# Reshaping a nanobody against an Alba-like protein

The starting design is a 123-residue nanobody modelled against the DNA/RNA-binding protein Alba-like domain-containing protein of Methanobacterium. Every structure and effect described here is a prediction, with no measurements behind it.

Target sequence: MIVKIGTKKAGSYIDFIKHNPCEILEILSKGFNNSKAVYVAAVMGEQGYNITDFNICTENIGKREPLAVLKIEMRANNGSKVKFG

Starting nanobody: QVKLEESGGGSVQAGGSLRLSCAASGHTFSNYVMGWFRQVPGKEREGVARILLGDGEAWYADSVRDRFTISQDNAKNTVYLQMNSLKLEDTAIYYCTLLYLSVSGGPRLEPVWGQGTQVTVSS

Structure prediction before any mutation:
Amino acid sequence: MIVKIGTKKAGSYIDFIKHNPCEILEILSKGFNNSKAVYVAAVMGEQGYNITDFNICTENIGKREPLAVLKIEMRANNGSKVKFG
Amino acid sequence: QVKLEESGGGSVQAGGSLRLSCAASGHTFSNYVMGWFRQVPGKEREGVARILLGDGEAWYADSVRDRFTISQDNAKNTVYLQMNSLKLEDTAIYYCTLLYLSVSGGPRLEPVWGQGTQVTVSS
């Protein structure tokens, strides 16, 4: 499941993920939203997800200051017996 | 490495105010969360307030809501905790915290803690 972090409050993204559990979670963000993405990942870490990768790259274009783009990959812990065996 | 420096603690009478400051130094990006925790000796530490960089979204513990305000300097890397209407139960060591993504030992979120600053509220 992909969650793009935007202008909503951090709690909205957290509630959405809690109500839509998945095995693989990707949290995407840009610029000022990157702090919110880090916070969402921290909370989901307490909810049985583990960070498996993250990537920070630069986007753009025509700008004096490039925009940092963040992707955080998380995998649900093996708390769900049905899914893993 | 990121380093945190706290200041502004001290003693005050109940009903008074204090302002804590925390400056982050080192290599920083706008991809971390800053906040404040407090601890009374012999008890578990508790979250007080935190702020998300960028849009400035803030969270407060119920025990401090409407009395404490967290804010960020426009220059960034510095956060403040304005503590008003202080009560005896606000006496604690206050820690500045920062959370960021690290690759050390695999991808993970890594906390940084300040050394703490004592706040003492007396009657």
């Amino acid at each position: 499941m992909i969650v793009k972090i935007g202008t909503k409050k951090a709690g909205s993204y957290i509630d959405f993920i809690k109500h839509n559990p998945c095995e693989i979670l990707e949290i995407l963000s840009k610029g000022f939203n990157n702090s919110k993405a880090v916070y969402v990942a921290a909370v989901m870490g307490e909810q049985g997800y583990n960070i498996t990768d993250f990537n920070i790259c630069t986007e753009n274009i025509g700008k004096r200051e490039p925009l940092a783009v963040l992707k955080i990959e998380m995998r649900a812990n093996n708390g769900s017996k049905v899914k893993f065996g | 490495q990121v380093k945190l420096e706290e200041s502004g603690g001290g003693s005050v009478q109940a009903g008074g105010s204090l302002r804590l400051s925390c400056a982050a130094s080192g290599h920083t990006f706008s991809n971390y969360v800053m906040g404040w925790f407090r601890q009374v000796p012999g008890k578990e530490r508790e979250g007080v307030a935190r702020i998300l960089l960028g849009d400035g979204e803030a969270w407060y513990a119920d025990s401090v809501r409407d009395r404490f305000t967290i804010s960020q300097d426009n220059a960034k890397n510095t956060v403040y905790l304005q503590m008003n209407s202080l009560k005896l139960e606000d006496t604690a060591i206050y820690y500045c915290t920062l959370l960021y993504l690290s690759v050390s030992g695999g991808p993970r979120l890594e906390p940084v803690w300040g050394q703490g600053t004592q706040v003492t509220v007396s009657s």

Numbering is sequential along each chain. The nanobody's CDR1 and CDR2 loops meet the target helix carrying S35, K36, V38 and Y39, while CDR3 reaches the strand around target F54. Each mutant is built from and compared with the best design so far, called the working design. All mutations are in the nanobody.

## L52→Y

L52 in CDR2 rests against target K36 and Y39. With tyrosine here, the mutant ranks far worse. No reliable pose emerges, but the larger ring may not fit so close to the helix.

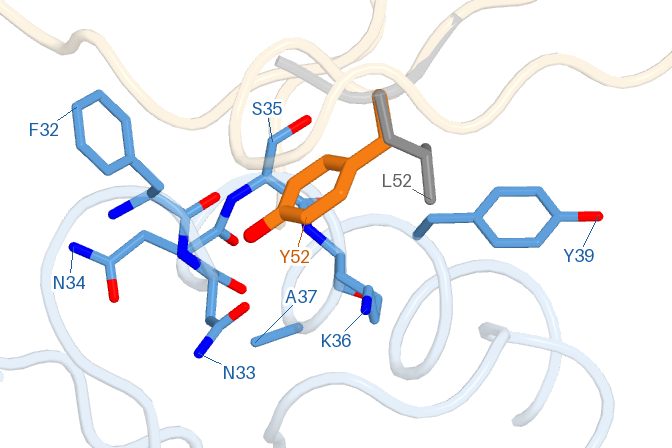
L52→Y overlaid on the earlier pose, with the old side chain gray, the new one orange and target residues, including K36 and Y39, blue. Only one of the repeated predictions is pictured each time, with dashes for its possible hydrogen bonds; the description keeps to bonds found in a majority of the models.

## R50→E and P107→L

R50 in CDR2 hydrogen-bonds to target Y39, and P107 in CDR3 lies along target T52, D53 and F54. Computed binding goes down sharply, leaving no trustworthy pose. Reversing a charge or losing proline's rigidity could each be responsible.

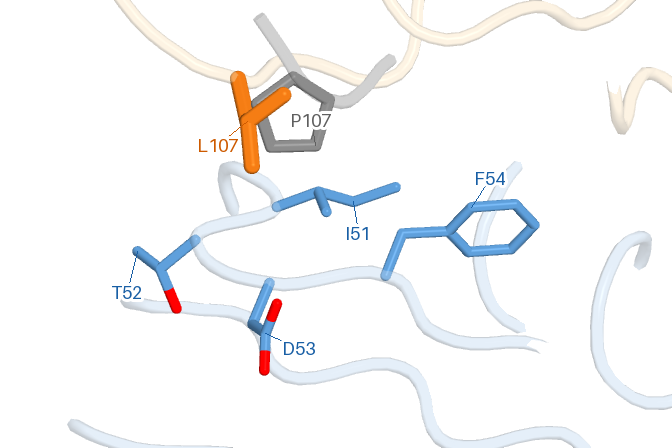
P107→L beside target I51, T52, D53 and F54.

## N31→D and Y32→G

In CDR1, N31 sits against target N34, while Y32 grazes target S35. The pair ranks better and becomes the working design.

Both new residues touch the target only lightly, and nanobody L53 loses its backbone hydrogen bond to target S35, so the contacts don't explain the gain. Flexible glycine may help the loop settle, though neither mutation is tested alone.

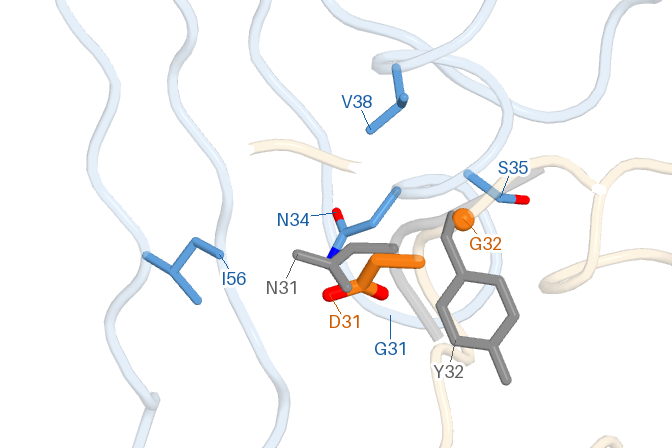
N31→D and Y32→G near target N34, S35, V38 and I56.

## R50→I

R50 still leans on target Y39. Isoleucine is predicted to impair binding severely, and the nanobody cannot be placed with confidence. Arginine's reach or positive charge probably matters, since isoleucine offers neither.

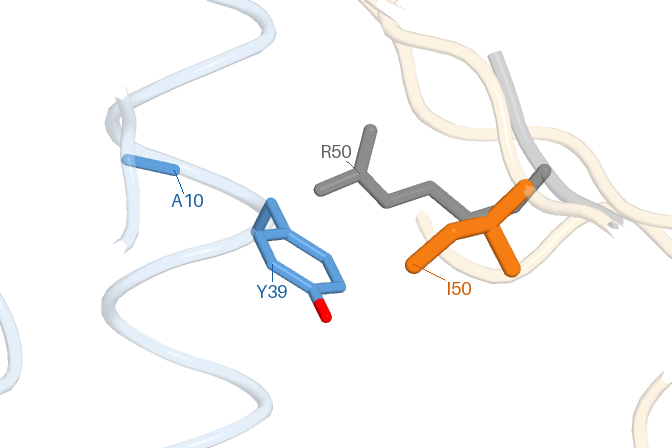
R50→I on the earlier pose, near target A10 and Y39.

## D31→E and G32→E

D31 skims target N34, S35, V38 and I56, and G32 brushes S35. Glutamate at both positions ranks much worse. The pose is uncertain, but adjacent long acidic side chains could repel each other or crowd the helix.

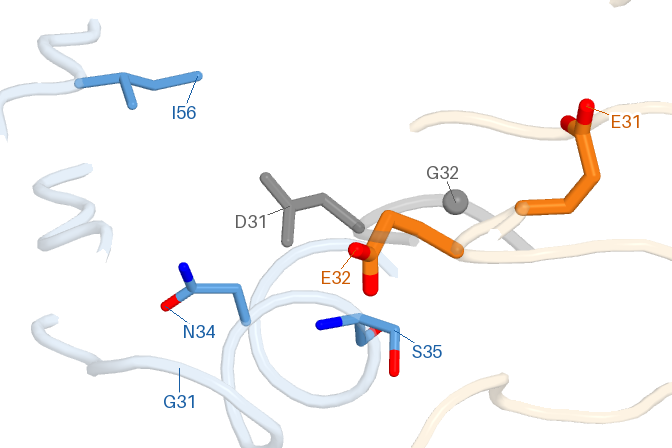
D31→E and G32→E on the earlier pose, near target N34 and S35.

## L52→Y and L99→T

L52 contacts target K36 and Y39, while L99 in CDR3 just reaches target V38 and A42. Computed binding falls steeply, with no dependable pose. Tyrosine is already damaging alone in the starting design, so this says little about threonine.

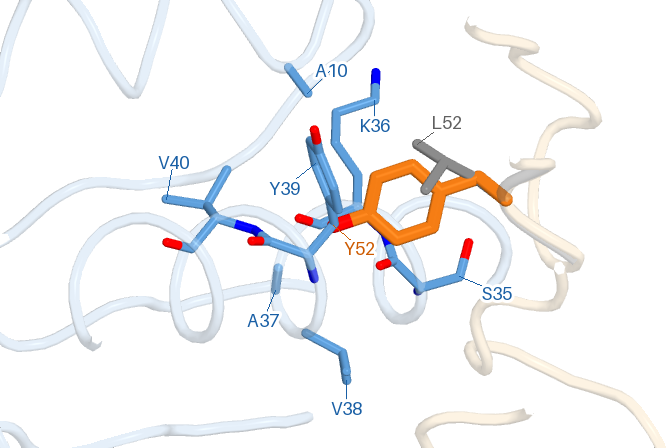
L52→Y on the earlier pose, beside target S35, K36 and Y39.

## E57→I and R108→F

E57 in CDR2 lies against target K9 and hydrogen-bonds to the backbone of target A10. R108 in CDR3 grazes target I51 and F54. This mutant ranks far worse and yields no convincing pose. Isoleucine's side chain cannot make that hydrogen bond, a plausible cost, although R108→F may contribute.

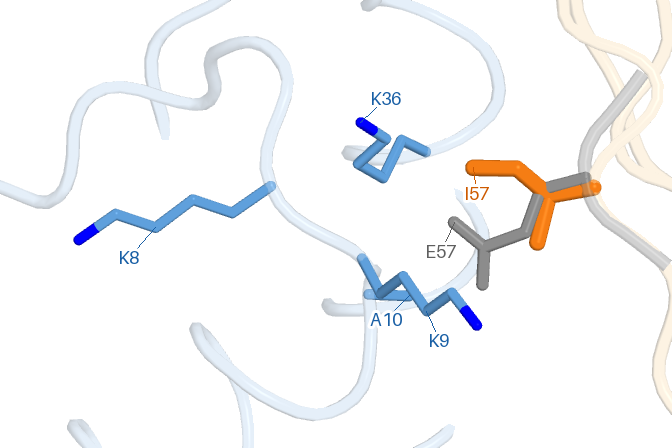
E57→I on the earlier pose, near target K9 and A10.

## L52→E and L109→V

L52 nestles against target K36 and Y39, and L109 in CDR3 against target A42 and I51. Together, the mutations are predicted to impair binding greatly. There is no reliable pose to inspect, but both remove nonpolar surface that probably helps packing.

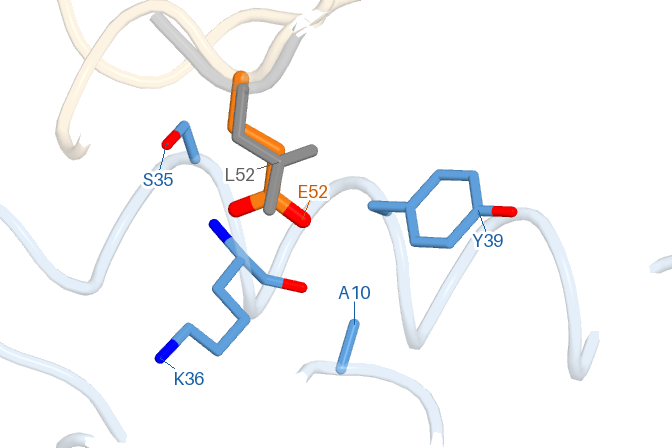
L52→E on the earlier pose, beside target K36 and Y39.

## V103→Y

V103 in CDR3 touches target F54. With tyrosine, computed binding goes up, and the mutation joins the working design.

Y103 reaches target A68, suggesting that its ring covers strand surface beyond valine's range. Elsewhere, nanobody D31 gains a hydrogen bond to target S35, and L101 gains contact with target N34.

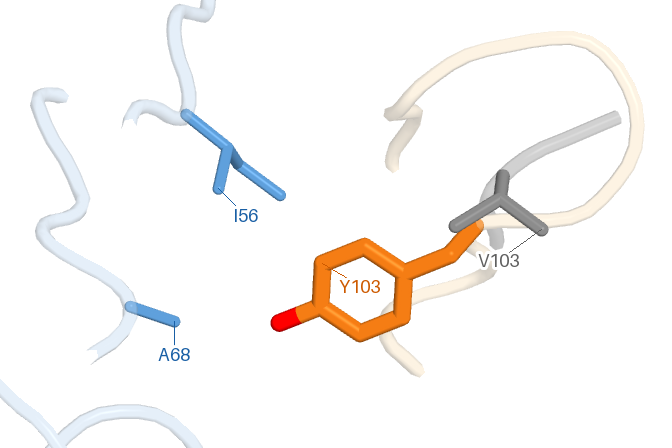
V103→Y near target I56 and A68, with the old nanobody laid onto the new pose.

## S102→N and G106→P

Neither S102 nor G106, both in CDR3, makes lasting contact with the target. The mutant ranks better, and both mutations are carried forward.

The new residues also lack steady contacts, so the benefit appears indirect. Proline might stiffen the loop in a useful shape, but its effect cannot be separated from asparagine's.

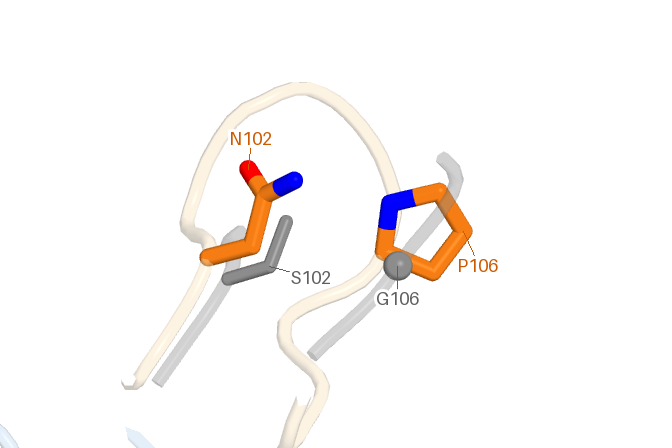
S102→N and G106→P, with no target residue close enough to draw.

## L101→I

L101 in CDR3 sits among target N34, V38 and F54. Isoleucine leaves computed binding essentially unchanged, so leucine stays.

I101 holds on to target V38 and trades the others for I56, while nanobody L109 loses a contact with target F84. The site seems to accept either shape of medium-sized hydrophobic side chain.

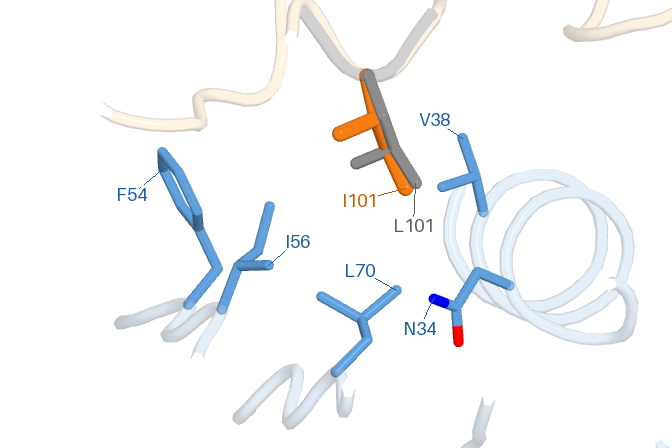
L101→I among target N34, V38, F54, I56 and L70.

## F29→I and L101→I

F29 in CDR1 has no regular target contact, while L101 meets target N34, V38 and F54. The pair ranks about level with the working design and is not kept. I101 again touches target V38 and I56, and I29 stays off the interface, which may be why it adds little.

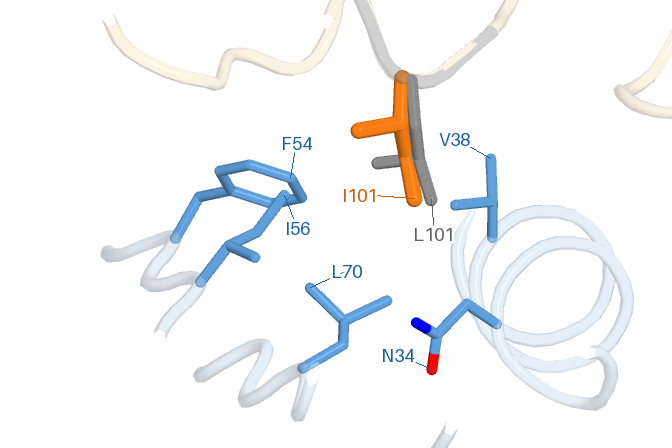
L101→I in the double mutant, near target V38, F54 and I56.

## A58→T

A58 in CDR2 only brushes target Y39. Threonine ranks far worse.

T58 makes no steady target contact, and the pose shifts. Nanobody R50, which in the working design now touches target A42 and forms a salt bridge with target E46, loses both and returns to Y39. Nanobody V33 also leaves target V38. The branched side chain may disturb how CDR2 sits, and a new backbone hydrogen bond from nanobody G54 to target S35 apparently cannot compensate.

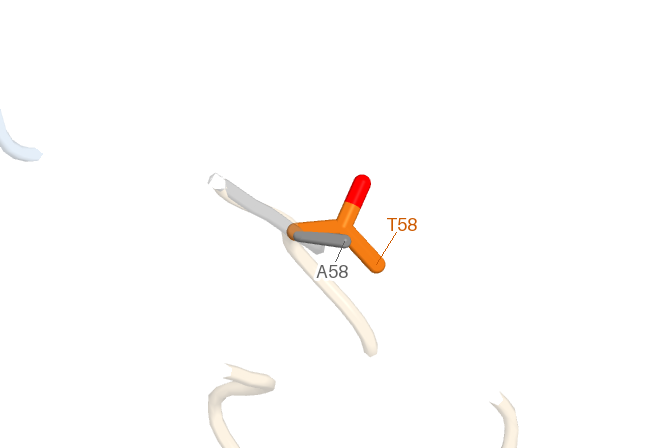
A58→T, with the old nanobody laid onto the new pose and no target residue close enough to draw.

## E57→D

E57 now contacts target K9 and A10 and hydrogen-bonds to the backbone of A10 and G11. Computed binding barely moves with aspartate, and glutamate remains. D57 touches target A10 and hydrogen-bonds to target Y39 instead, so the new bond may offset those lost.

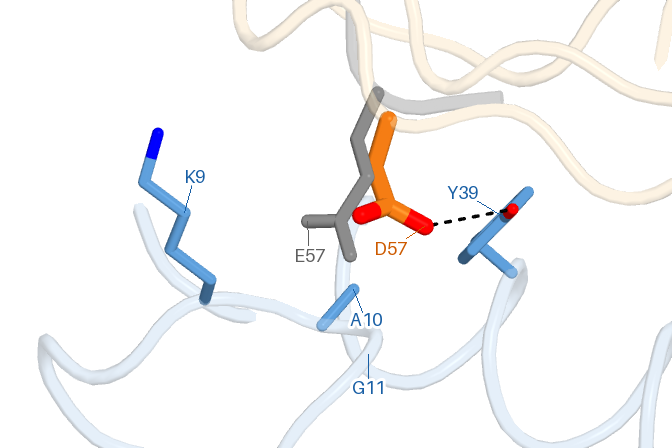
E57→D near target K9, A10, G11 and Y39.

## Y103→I

In the working design, Y103 covers target I56 and A68. Swapping in isoleucine is predicted to impair binding severely.

I103 merely grazes target I56, and nanobody L109 loses target F84. With both valine and isoleucine trailing tyrosine, this position seems to need reach or a broad ring as well as nonpolar surface.

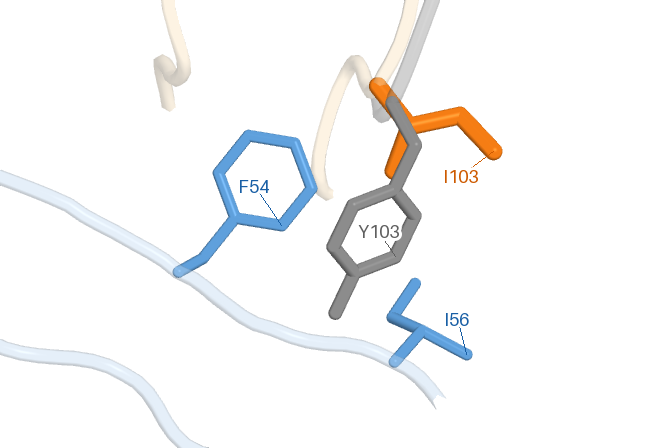
Y103→I near target F54 and I56, with the old nanobody laid onto the new pose.

## E57→Y and L101→W

E57 bonds to the target backbone at A10 and G11, and L101 lies against target N34, V38 and F54. With both made aromatic, computed binding goes down steeply.

The rings find plenty to touch: Y57 meets target A10, G11, I14 and Y39, and W101 meets target N34, S35, V38, I56 and L70. However, nanobody V33 and L99 lose target V38, and R50 loses target A42. Added bulk at either site may push the surrounding interface apart.

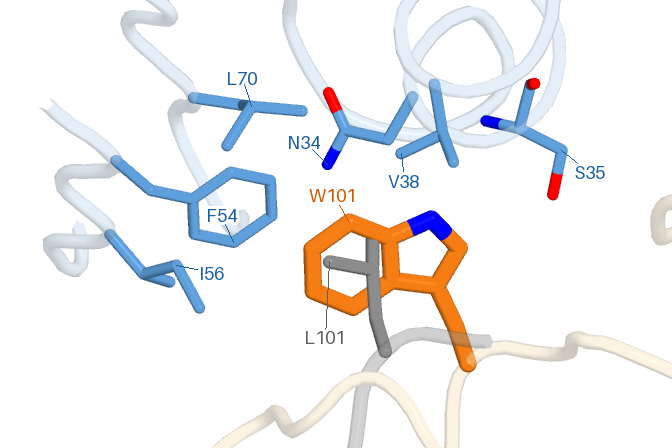
L101→W among target N34, S35, V38, F54, I56 and L70.

## D31→R and P107→A

D31 hydrogen-bonds to target S35, and P107 now rests on target I56. The mutant ranks about the same, leaving the working design as it is.

R31 only skims target F32 and S35, A107 keeps target I56, and nanobody L109 loses target F84. Unless the mutations offset each other, neither the negative charge nor the proline looks essential.

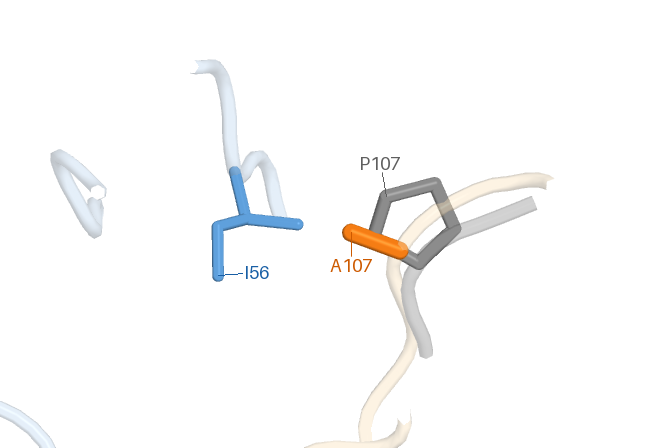
P107→A beside target I56.

## R50→L and L101→K

R50 touches target A42 and pairs with target E46, while L101 contacts target N34, V38 and F54. The result ranks far worse, with no credible pose. Leucine cannot form the salt bridge, and lysine would bring charge into a largely hydrophobic patch, so either could explain the drop.

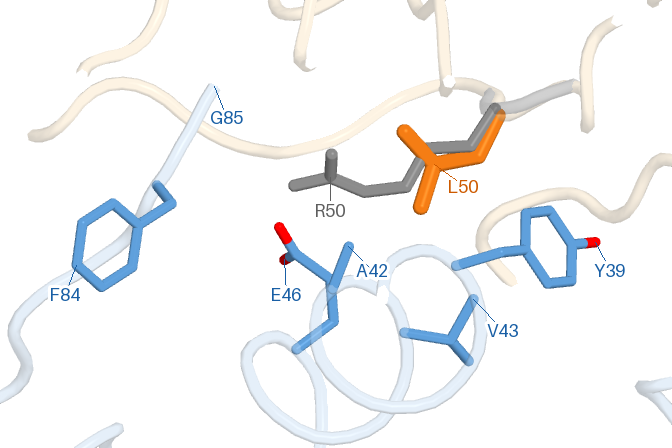
R50→L on the earlier pose, near target Y39, A42 and E46.

## The final design: N31→D, Y32→G, S102→N, V103→Y and G106→P

The best design carries these five mutations and ranks far better than the start, though confidence in its predicted interface is only moderate.

Final nanobody: QVKLEESGGGSVQAGGSLRLSCAASGHTFSDGVMGWFRQVPGKEREGVARILLGDGEAWYADSVRDRFTISQDNAKNTVYLQMNSLKLEDTAIYYCTLLYLNYSGPPRLEPVWGQGTQVTVSS

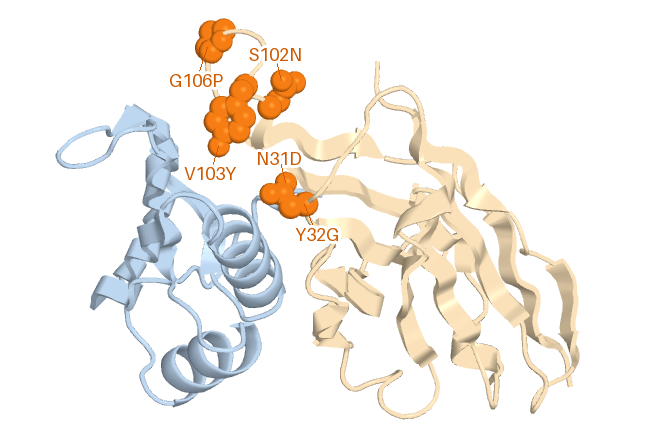
The final complex, with the target pale blue, the nanobody pale orange and side chains that differ from the start as orange spheres.

## What this target wants from a binder

The predictions favor a hydrophobic center with polar anchors. Nanobody V33 and L52 cover the target helix around Y39, while L99, L101 and L109 gather around target V38 and extend to F54 and F84. Leucine is preferred at 52, and leucine or isoleucine suits 101. At 103, tyrosine spans target I56 and A68 better than smaller, branched residues.

The favored anchors are arginine at nanobody position 50, facing target E46, and an acidic residue at 57, hydrogen-bonding near target A10 or Y39. Loop shape may matter too, as the D31/G32 and N102/P106 pairs help with little or no new contact.

The predictions argue against isoleucine at 50 or 103, tyrosine at 52 and threonine at 58. Paired glutamates at 31 and 32 also fare badly. So do nonacidic residues at 57 and tryptophan or lysine at 101, though these appear only alongside other mutations. Extra contacts at one position count for little if they dislodge the packing around it.